How does an antibody grip a surface where charges, greasy side chains and bare backbone lie side by side? That is the problem posed by this site on the bacterial cellobiose-specific phosphotransferase enzyme IIB component. An arginine sits next to a phenylalanine, a glutamate next to a methionine, and each polar group that gives up its water needs a partner in return.

The target sequence is: MKKILLVCAAGMSTSMLVKRMIDHANAISLEVNISALAIAEAKGKIKNNEVDVVLLGPQVRFQKPEIEAVAQGKMPVAVIEMKDYGTMNGQAVLEFAMKLLQE

We start from this antibody Fv: VH: QVQLVQSGAEVKKPGSSVKVSCKASGGNFEKYQYSWVRQAPGQGLEYLGWIILLERLIKYNEKFKGRVTITADKSTSTAYMELSSLRSEDTAVYYCARVPVYFDDDDDYPDYWGQGTMVTVSS VL: DVVMTQSPLSLPVTLGQPASISCRSSQSLVDDHGNNYLYWFQQRPGQSPRRLIYKASDRDSGVPDRFSGSGSGTDFTLKISRVEAEDVGVYYCMQDLHFPPTFGQGTKLEIK

Co-folded model of the target and the binder:
């Protein structure tokens, strides 16, 4: 089972996006684990290689180099497109994550 | 209709502090990014930092590290920027700007800017 | 900090003629999705800035179609197909991919 981690500053808006991603995954019978953490907590999981892909909210896009340094190439790290995040488009974000997992 | 109304012009002495307010009307105050940008007379624009209440996120331009404090008060829908240890080169118009972070079904929210607050630092 | 270099810094234009402003970034502004975090702002005399263009080429609501943005990576252009009297002001490019966001020096557009 693949583990998708979303990273944001506070988690409230990301929690809603995670819910919509899970709803879509269930609708298409896709078995994935989707969770969200604030930056500080996320670094621990990334450092310990506990997740398969890391998605950053666009408001924390500036942290991408720091998160990549923690990941050390063990998993993809990418920023969610601002329009998909701003509209809480769970389908588009899940599809983005799955594309990254296949690379 | 969205409006950002800033506090009035200020004349300050070197070494003092100034706190500029930016009152927002319309929309849900806490879900927007409020950015602070300044413009010295006859010069370009310079970014200070921003706040997003809903995300509990505050970012500062390192150039102003230790001198800039950005806060907000949800109950009054007002963002604030305080600049301490003022120098003559801090003389500028200070702008607040609202930038959308979240969208409804419609996807094009323009930015909105306050009218600017002139801060003059002189002896 | 990412340096944004505009040219020209002063742009006198005859009414009804086209205008073109160049903006160059010291670092690439393209993200993983192919979007360029390059913005154009207009500041009319005595007024606050107003965003015209985001993502290098997308016009904000209410911006006339005579304004167009183009470019990718490090080189960007703002064009006004037919300059009108209301277009007088200073134009700034800004990048918002790298922290802190940074502005170009500005291009002052005047009617000659």
């Amino acid at each position: 089972m693949k583990k998708i981690l979303l990273v944001c500053a506070a988690g409230m808006s990301t929690s809603m996006l995670v819910k919509r991603m899970i709803d879509h995954a269930n609708a298409i019978s896709l078995e994935v684990n989707i969770s969200a953490l604030a930056i500080a907590e996320a670094k621990g999981k990334i450092k310990n290689n506990e997740v398969d892909v890391v998605l950053l909210g666009p408001q924390v896009r500036f942290q991408k180099p720091e998160i990549e340094a923690v990941a050390q190439g063990k998993m993809p790290v990418a920023v969610i497109e601002m329009k998909d995040y701003g509209t809480m488009n769970g389908q588009a974000v899940l599809e983005f994550a799955m594309k990254l997992l296949q690379e | 209709q969205v409006q950002l109304v800033q506090s009035g012009a200020e004349v300050k002495k070197p070494g003092s502090s100034v706190k500029v307010s930016c009152k927002a009307s319309g929309g849900n105050f806490e879900k927007y990014q409020y950015s602070w940008v300044r413009q010295a007379p006859g010069q370009g624009l310079e970014y200070l930092g921003w706040i997003i209440l809903l995300e509990r996120l505050i970012k500062y331009n390192e150039k102003f590290k230790g001198r800039v404090t950005i806060t907000a008060d949800k109950s009054t829908s007002t963002a604030y920027m305080e600049l301490s240890s003022l120098r003559s080169e801090d003389t500028a118009v200070y702008y607040c700007a609202r930038v959308p972070v979240y969208f409804d079904d419609d996807d094009d929210y323009p930015d909105y800017w306050g009218q600017g607050t002139m801060v003059t630092v002189s002896s | 900090d990412v340096v944004m270099t505009q040219s020209p810094l002063s742009l006198p234009v005859t009414l009804g003629q086209p205008a073109s402003i160049s903006c160059r970034s010291s670092q690439s502004l393209v993200d993983d999705h192919g979007n360029n975090y390059l913005y154009w702002f207009q500041q009319r005399p005595g007024q606050s800035p107003r965003r015209l263009i985001y993502k290098a080429s997308d016009r904000d609501s209410g911006v006339p179609d005579r304004f167009s943005g183009s470019g990718s990576g490090t080189d960007f252009t703002l064009k006004i197909s037919r300059v009108e009297a209301e277009d007088v002001g200073v134009y700034y490019c800004m990048q918002d991919l790298h922290f802190p966001p940074t502005f170009g020096q500005g291009t002052k557009l005047e009617i000659k």

Every structure and outcome here is computed, with each verdict coming from a prediction of the interface and none from an experiment. Numbering is sequential along each chain. Antibody residues carry the label VH or VL, and unlabelled residues belong to the target.

At the outset, VH covers the target loops around S13 and Q59 and the stretch from Y85 to M88, while VL meets R61, F62, K64 and E81. Each round mutates the best design so far, which we call the template, and is judged against it.

## Round 1: VH R56F and F103L

We begin with VH R56F in CDR-H2 and VH F103L in CDR-H3. The arginine rests against A10, while the phenylalanine lies over G86 and T87 and shares a backbone hydrogen bond with G86.

The modelled interface holds about level, and the template stays. VH F56 touches A10 and G11, VH L103 trades the old contacts for M82, and VH D105 gains a salt bridge to K83. Gains and losses may simply cancel.

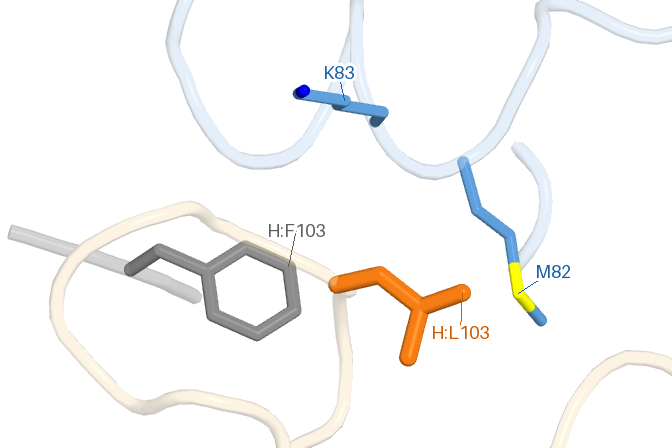
VH F103L near target M82 and K83, with the old binder laid onto the new pose; old side chains are gray, new ones orange and target residues blue. Only one of the repeated predictions is pictured each time, with dashes for its possible hydrogen bonds; the description keeps to bonds found in a majority of the models.

## Round 2: VH F103Y

Now VH F103Y comes alone, adding a hydroxyl to the ring over G86 and T87.

The calculation has no real preference, so we keep phenylalanine. Tyrosine makes the same contacts, backbone hydrogen bond included, which suggests that the hydroxyl has room but little to do.

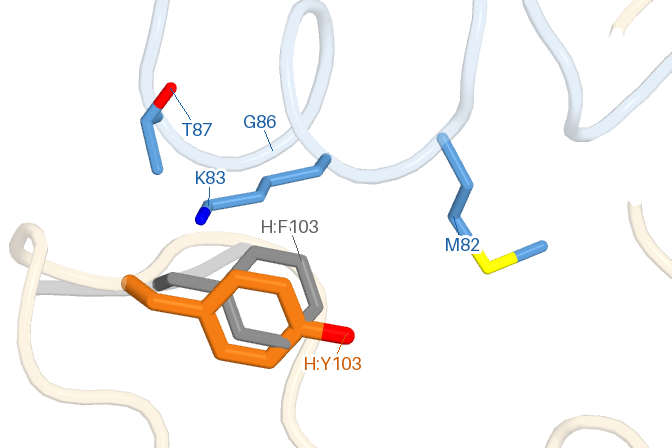
VH F103Y beside target M82, K83, G86 and T87.

## Round 3: VH L57I, VL D32S and Y37F

VH L57I reshapes a leucine that touches A9 and Q59. In CDR-L1, VL D32S replaces the salt-bridge partner of K64, and VL Y37F takes the hydroxyl off a ring lying against R61.

Together they are expected to hurt, and we drop them. The antibody cannot be placed reliably, so we have no new contacts to read and cannot divide the blame.

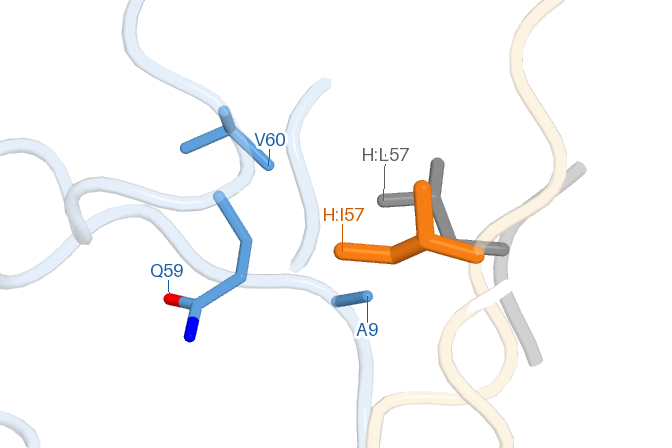
VH L57I with target A9, Q59 and V60.

## Round 4: VH D104Y and VL F99I

VH D104Y changes an aspartate that only grazes T87. VL F99I, in CDR-L3, replaces a ring that sits against F62.

The outcome is essentially a tie, and neither is kept. VH Y104 reaches G86 and VL I99 still meets F62, while VH Y102 loses its hydrogen bond to S13 and touches Q59. Isoleucine seems able to stand in for the ring, at least in this company.

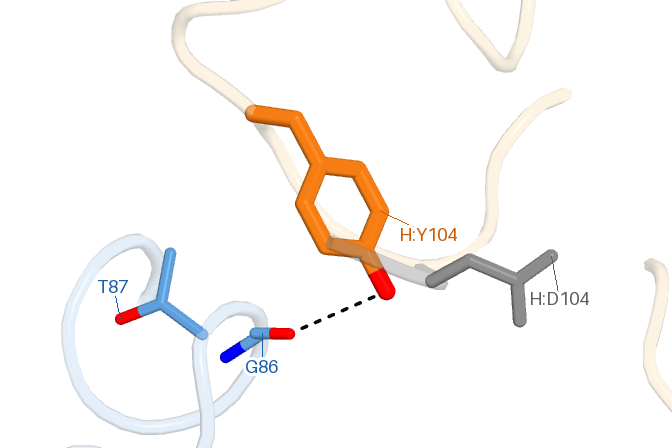
VH D104Y near target G86 and T87, with the old binder laid onto the new pose.

## Round 5: VL D32Y

VL D32Y puts a large neutral ring in place of the aspartate paired with K64.

The prediction hardly moves, and aspartate stays. Tyrosine gives up the salt bridge but lies against F96 and L100 and hydrogen bonds to E103. These contacts plausibly repay the lost charge pair.

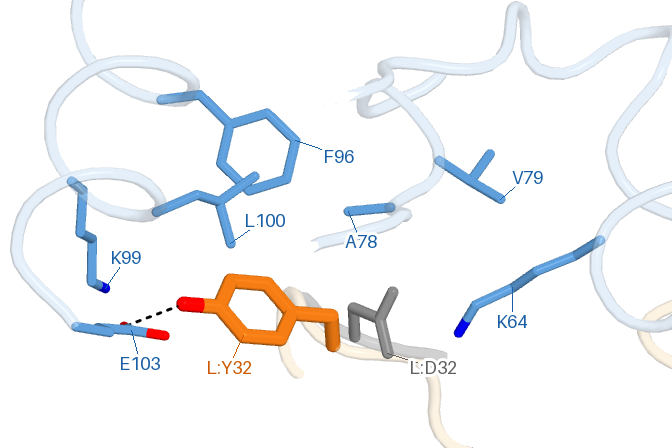
VL D32Y among target residues including K64, F96, L100 and E103.

## Round 6: VL H33E

Next door is VL H33E. The histidine hydrogen bonds to the backbone of V79 and E81 and nestles against E81 and F96.

This mutation is strongly disfavored by the calculation and is discarded. No dependable pose emerges. A likely reason is that a carboxylate cannot donate hydrogen bonds as histidine can, and would bring negative charge up to E81.

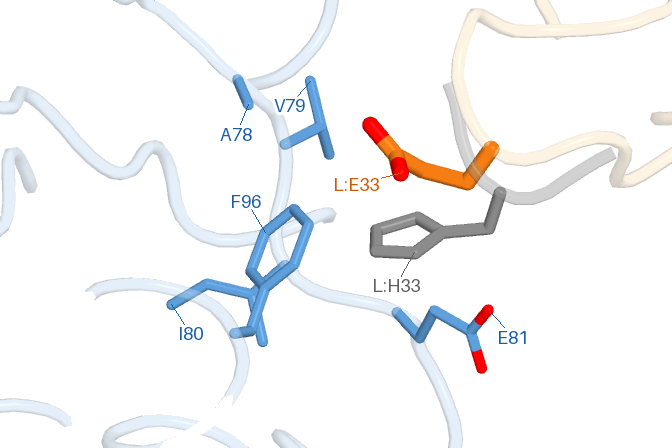
VL H33E beside target A78 through E81 and F96.

## Round 7: VH K31Y

VH K31Y, in CDR-H1, exchanges lysine for an aromatic residue at a position with no lasting target contact.

The modelled interface improves, and this becomes our template. The tyrosine makes no steady contact either, but VH E55 gains a hydrogen bond to Y85. The effect may be indirect, perhaps through the seating of neighboring CDR-H2.

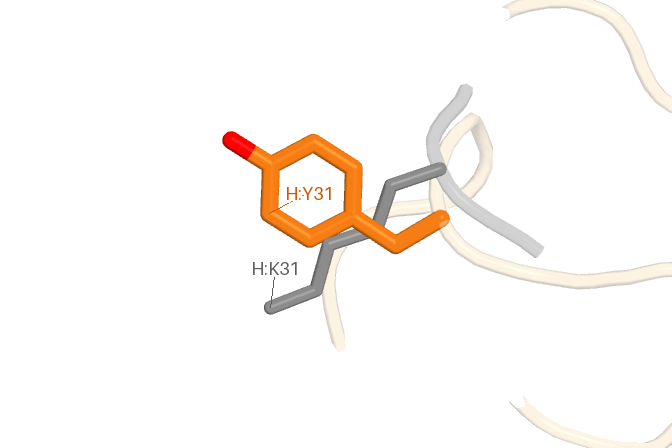
VH K31Y, with no target residue close enough to draw.

## Round 8: VH E55V

VH E55V puts a short, branched hydrocarbon where glutamate hydrogen bonds to S13 and Y85.

The modelled interface deteriorates sharply, so glutamate remains. The variant has no trustworthy placement. Valine's side chain cannot accept hydrogen bonds, and we can infer that this corner of the target wants a polar partner with some reach.

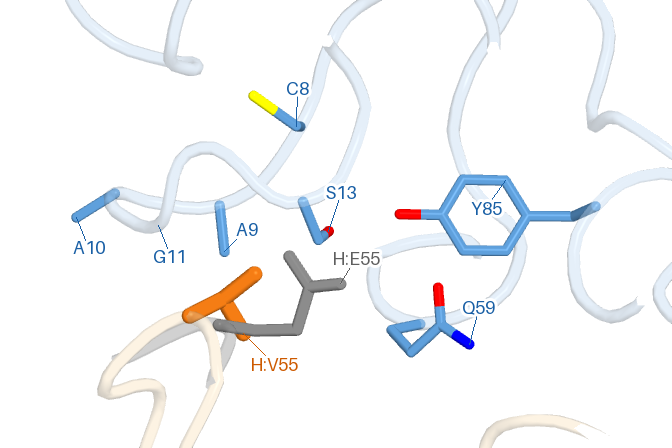
VH E55V laid onto the earlier pose, near target residues including S13, Q59 and Y85.

## Round 9: VH L57M

VH L57M offers a longer, more flexible chain in place of the leucine against A9 and Q59.

The calculation rates the two about equally, and leucine stays. Methionine keeps those contacts and adds V60, so extra nonpolar reach apparently buys little here.

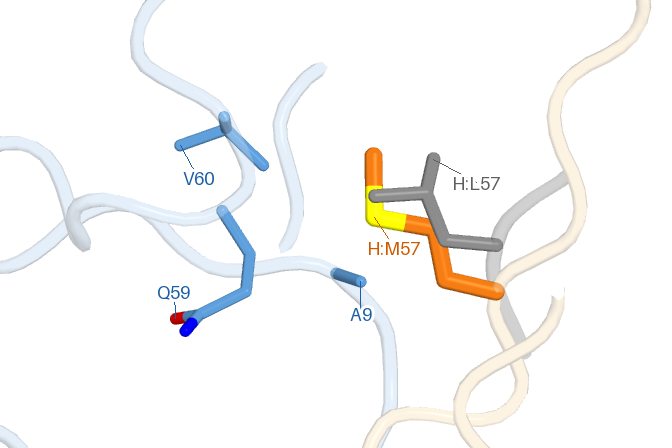
VH L57M with target A9, Q59 and V60.

## Round 10: VH Y102L and F103M, VL D96L

VH Y102L replaces a tyrosine that hydrogen bonds to S13 and touches G86 and M88. VH F103M replaces the ring now against M82, K83, G86 and T87. VL D96L changes the CDR-L3 aspartate that holds R61 by a salt bridge and a backbone hydrogen bond.

The set is disfavored by the calculation and left behind. Without a reliable pose, we can only suspect the lost charge pair, the lost aromatic surfaces, or both.

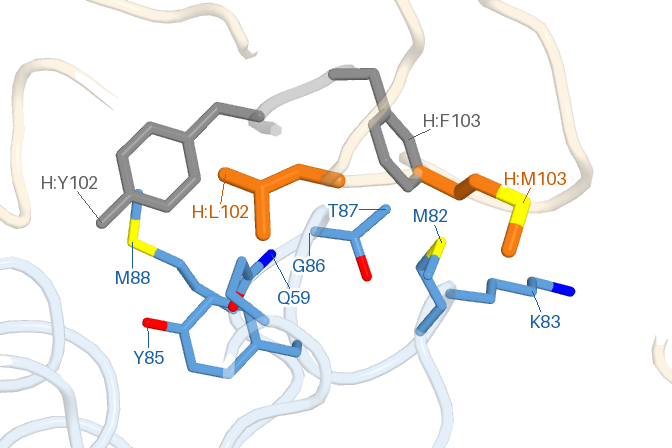
VH Y102L and F103M laid onto the earlier pose, near target Q59, M82, K83 and Y85 through M88.

## Round 11: VL D32F and D96L

VL D32F and VL D96L turn the acidic partners of K64 and R61 into hydrophobic residues.

The pair is expected to hurt badly, and the template stands. Again the placement is uncertain. Since a ring was tolerated in VL D32Y, suspicion falls more on leaving R61 without its acid, though VL D96L has not been isolated.

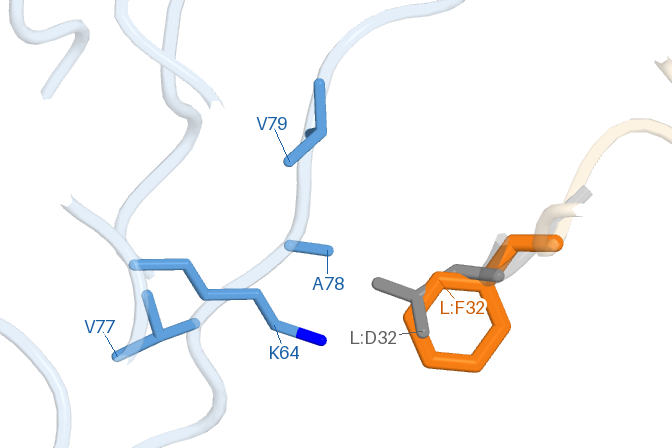
VL D32F near target K64, V77, A78 and V79.

## Round 12: VH L54K and D111E, VL H98Y

VH L54K changes a leucine that skims G11, M12 and S13. VH D111E lengthens an acid with no stable target contact, and VL H98Y replaces a histidine that brushes F62.

The combination is favored by the calculation, and all three enter the template. VH K54 only skims M12 and S13, VL Y98 still just brushes F62, and VH E111 gains no steady partner. The contacts do not explain the gain, and no single mutation can claim it.

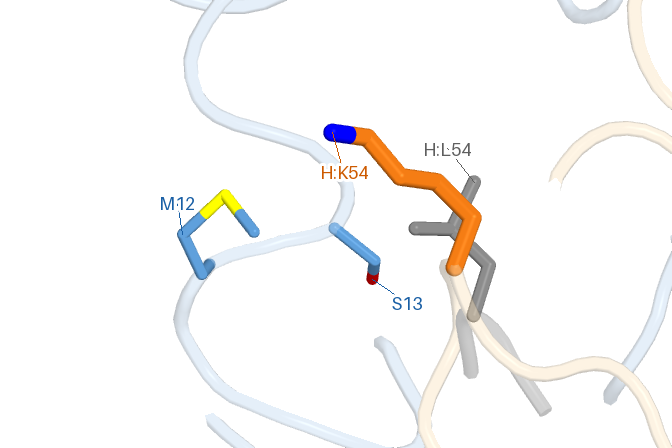
VH L54K beside target M12 and S13.

## Round 13: VH K54H, V101Y and Y102S

VH K54H revisits that lysine at the edge of M12 and S13. VH V101Y enlarges a valine resting on Q59, and VH Y102S shrinks the tyrosine against M88.

The modelled interface deteriorates severely, and none is retained. With no credible pose, we can only guess that moving bulk along CDR-H3 crowds Q59 while uncovering M88.

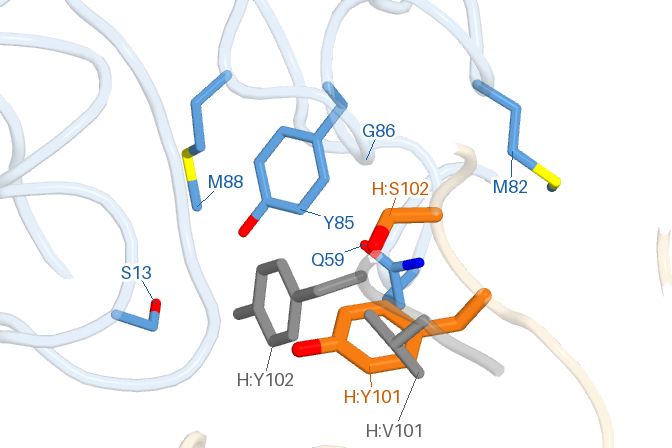
VH V101Y and Y102S laid onto the earlier pose, with target residues including Q59, Y85 and M88.

## Round 14: VL V30L and D58N

VL V30L adds a carbon in CDR-L1, and VL D58N neutralizes an acid in CDR-L2. Neither original residue touches the target consistently.

These mutations are expected to help, and both join the template. The new residues make no steady contact either, so the interface offers no explanation. A change in loop shape or overall charge is possible.

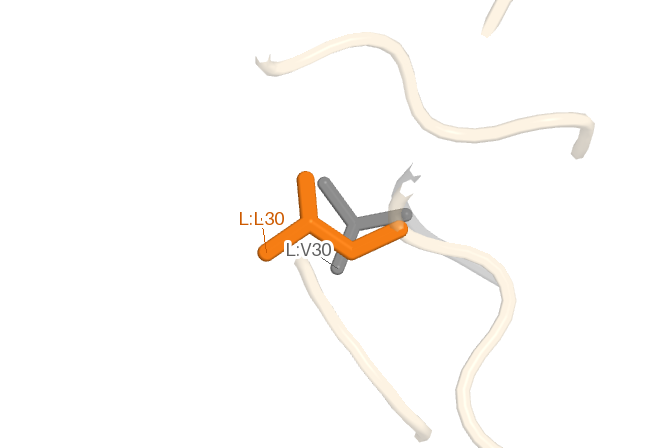
VL V30L, with no target residue near enough to show.

## Round 15: VL Y37K

VL Y37K substitutes a flexible, positive side chain for the ring lying against R61.

It is heavily disfavored by the calculation, and tyrosine stays. Lysine finds no lasting contact, VL D31 ends up near the like-charged E81, and VH E55 loses its hold on Y85. Arginine favors aromatic faces and repels other cations, so a local mismatch may unsettle both chains.

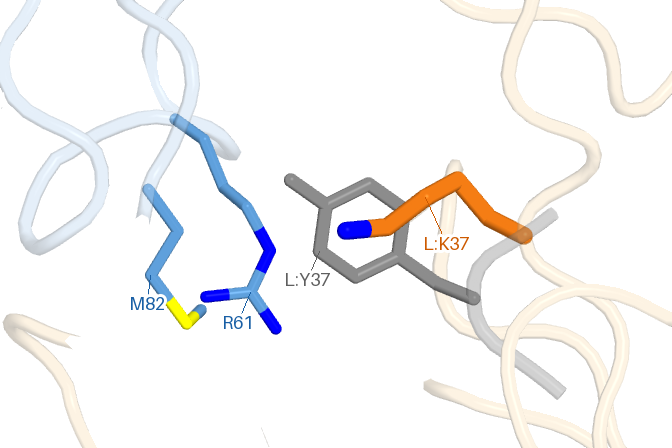
VL Y37K with target R61 and M82.

## Round 16: VL F99V

VL F99V puts a small aliphatic side chain in place of the ring against F62.

The change is expected to hurt and is not adopted. Valine still touches F62, but probably covers less of it. The larger isoleucine was tolerated in round 4, which fits a need for bulk, although it came with another mutation on an earlier template.

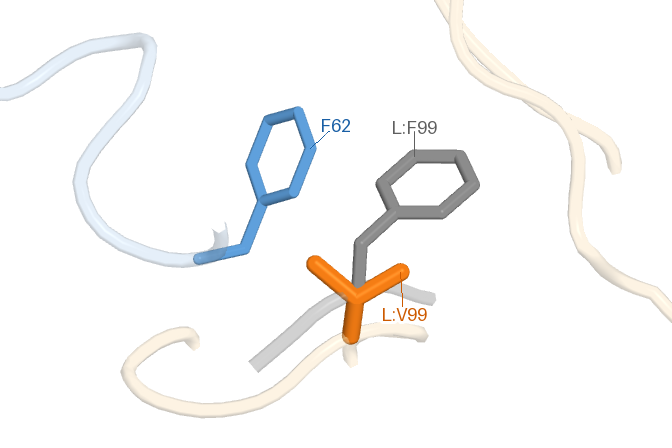
VL F99V beside target F62.

## Round 17: VH F103Y, VL H33Q and Y37F

VH F103Y returns to the ring over K83, G86 and T87. With it come VL H33Q, at the histidine bonded to the V79 and E81 backbone, and VL Y37F, at the ring against R61.

The modelled interface deteriorates greatly, and we keep the template. Most contacts survive, but VL Q33 lacks the hydrogen bond to E81, and VH K59 leaves F62. VH F103Y alone was neutral earlier, which points toward the VL mutations, though such modest contact changes hardly account for so large a drop.

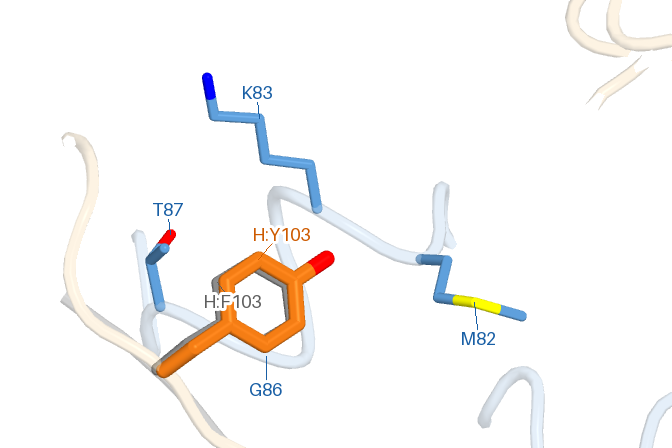
VH F103Y with target M82, K83, G86 and T87.

## Round 18: VH V101H and Y102L, VL H33K

VH V101H changes the valine on Q59, and VH Y102L the tyrosine on Y85 and M88. VL H33K replaces the histidine that meets V79, E81 and F96.

This set is strongly disfavored by the calculation and is set aside. No convincing pose is found. Lysine might seem a natural partner for E81, but it may lack the shape and hydrogen-bond geometry of histidine. The VH mutations could equally be responsible.

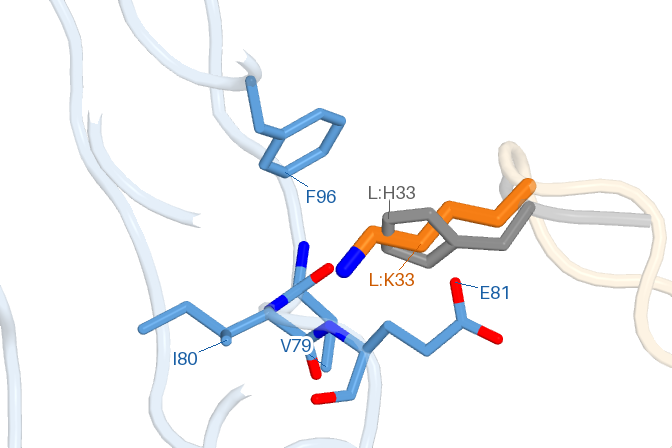
VL H33K laid onto the earlier pose, beside target V79, I80, E81 and F96.

## What this target wants

The best design is the template from round 14, carrying VH K31Y, L54K and D111E with VL V30L, D58N and H98Y. Its sequence is: VH: QVQLVQSGAEVKKPGSSVKVSCKASGGNFEYYQYSWVRQAPGQGLEYLGWIILKERLIKYNEKFKGRVTITADKSTSTAYMELSSLRSEDTAVYYCARVPVYFDDDDDYPEYWGQGTMVTVSS VL: DVVMTQSPLSLPVTLGQPASISCRSSQSLLDDHGNNYLYWFQQRPGQSPRRLIYKASNRDSGVPDRFSGSGSGTDFTLKISRVEAEDVGVYYCMQDLYFPPTFGQGTKLEIK

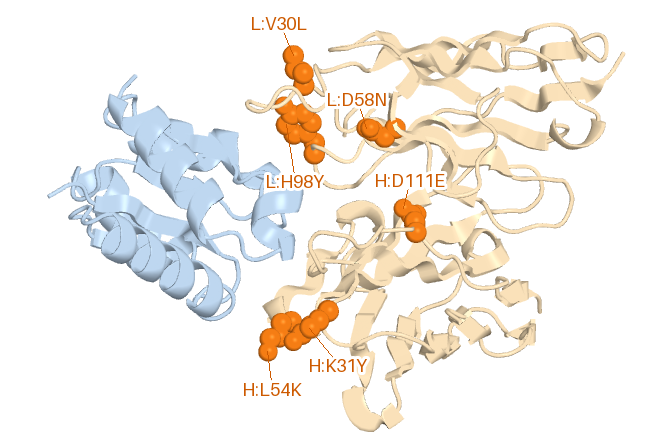
The whole final complex, with the target pale blue, the binder pale orange and side chains that differ from the start as orange spheres.

The calculation favors this design far above the starting one, with moderate confidence in its interface. Yet every retained mutation lies at the rim or makes no steady contact. The predictions thus favor preserving the central contacts and varying their surroundings.

On VL, they favor histidine at position 33 against the V79 and E81 backbone, with VL N35 also bonding to E81. Around R61 they favor the ring of VL Y37 and, on less direct evidence, the acid of VL D96. F62 appears to want a sizeable hydrophobic partner such as VL F99.

On VH, they favor a hydrogen-bond acceptor, VH E55, facing S13 and Y85. A compact VH V101 and an aromatic VH Y102 also seem preferred, although both were changed only in combinations. There is more latitude at VH 57, VH 103 and VL 32, where methionine, tyrosine and tyrosine, respectively, make little predicted difference.

What the predictions advise against is placing like charges beside R61 or E81, replacing the central polar partners with hydrocarbon, and trimming the side chain on F62 down to valine.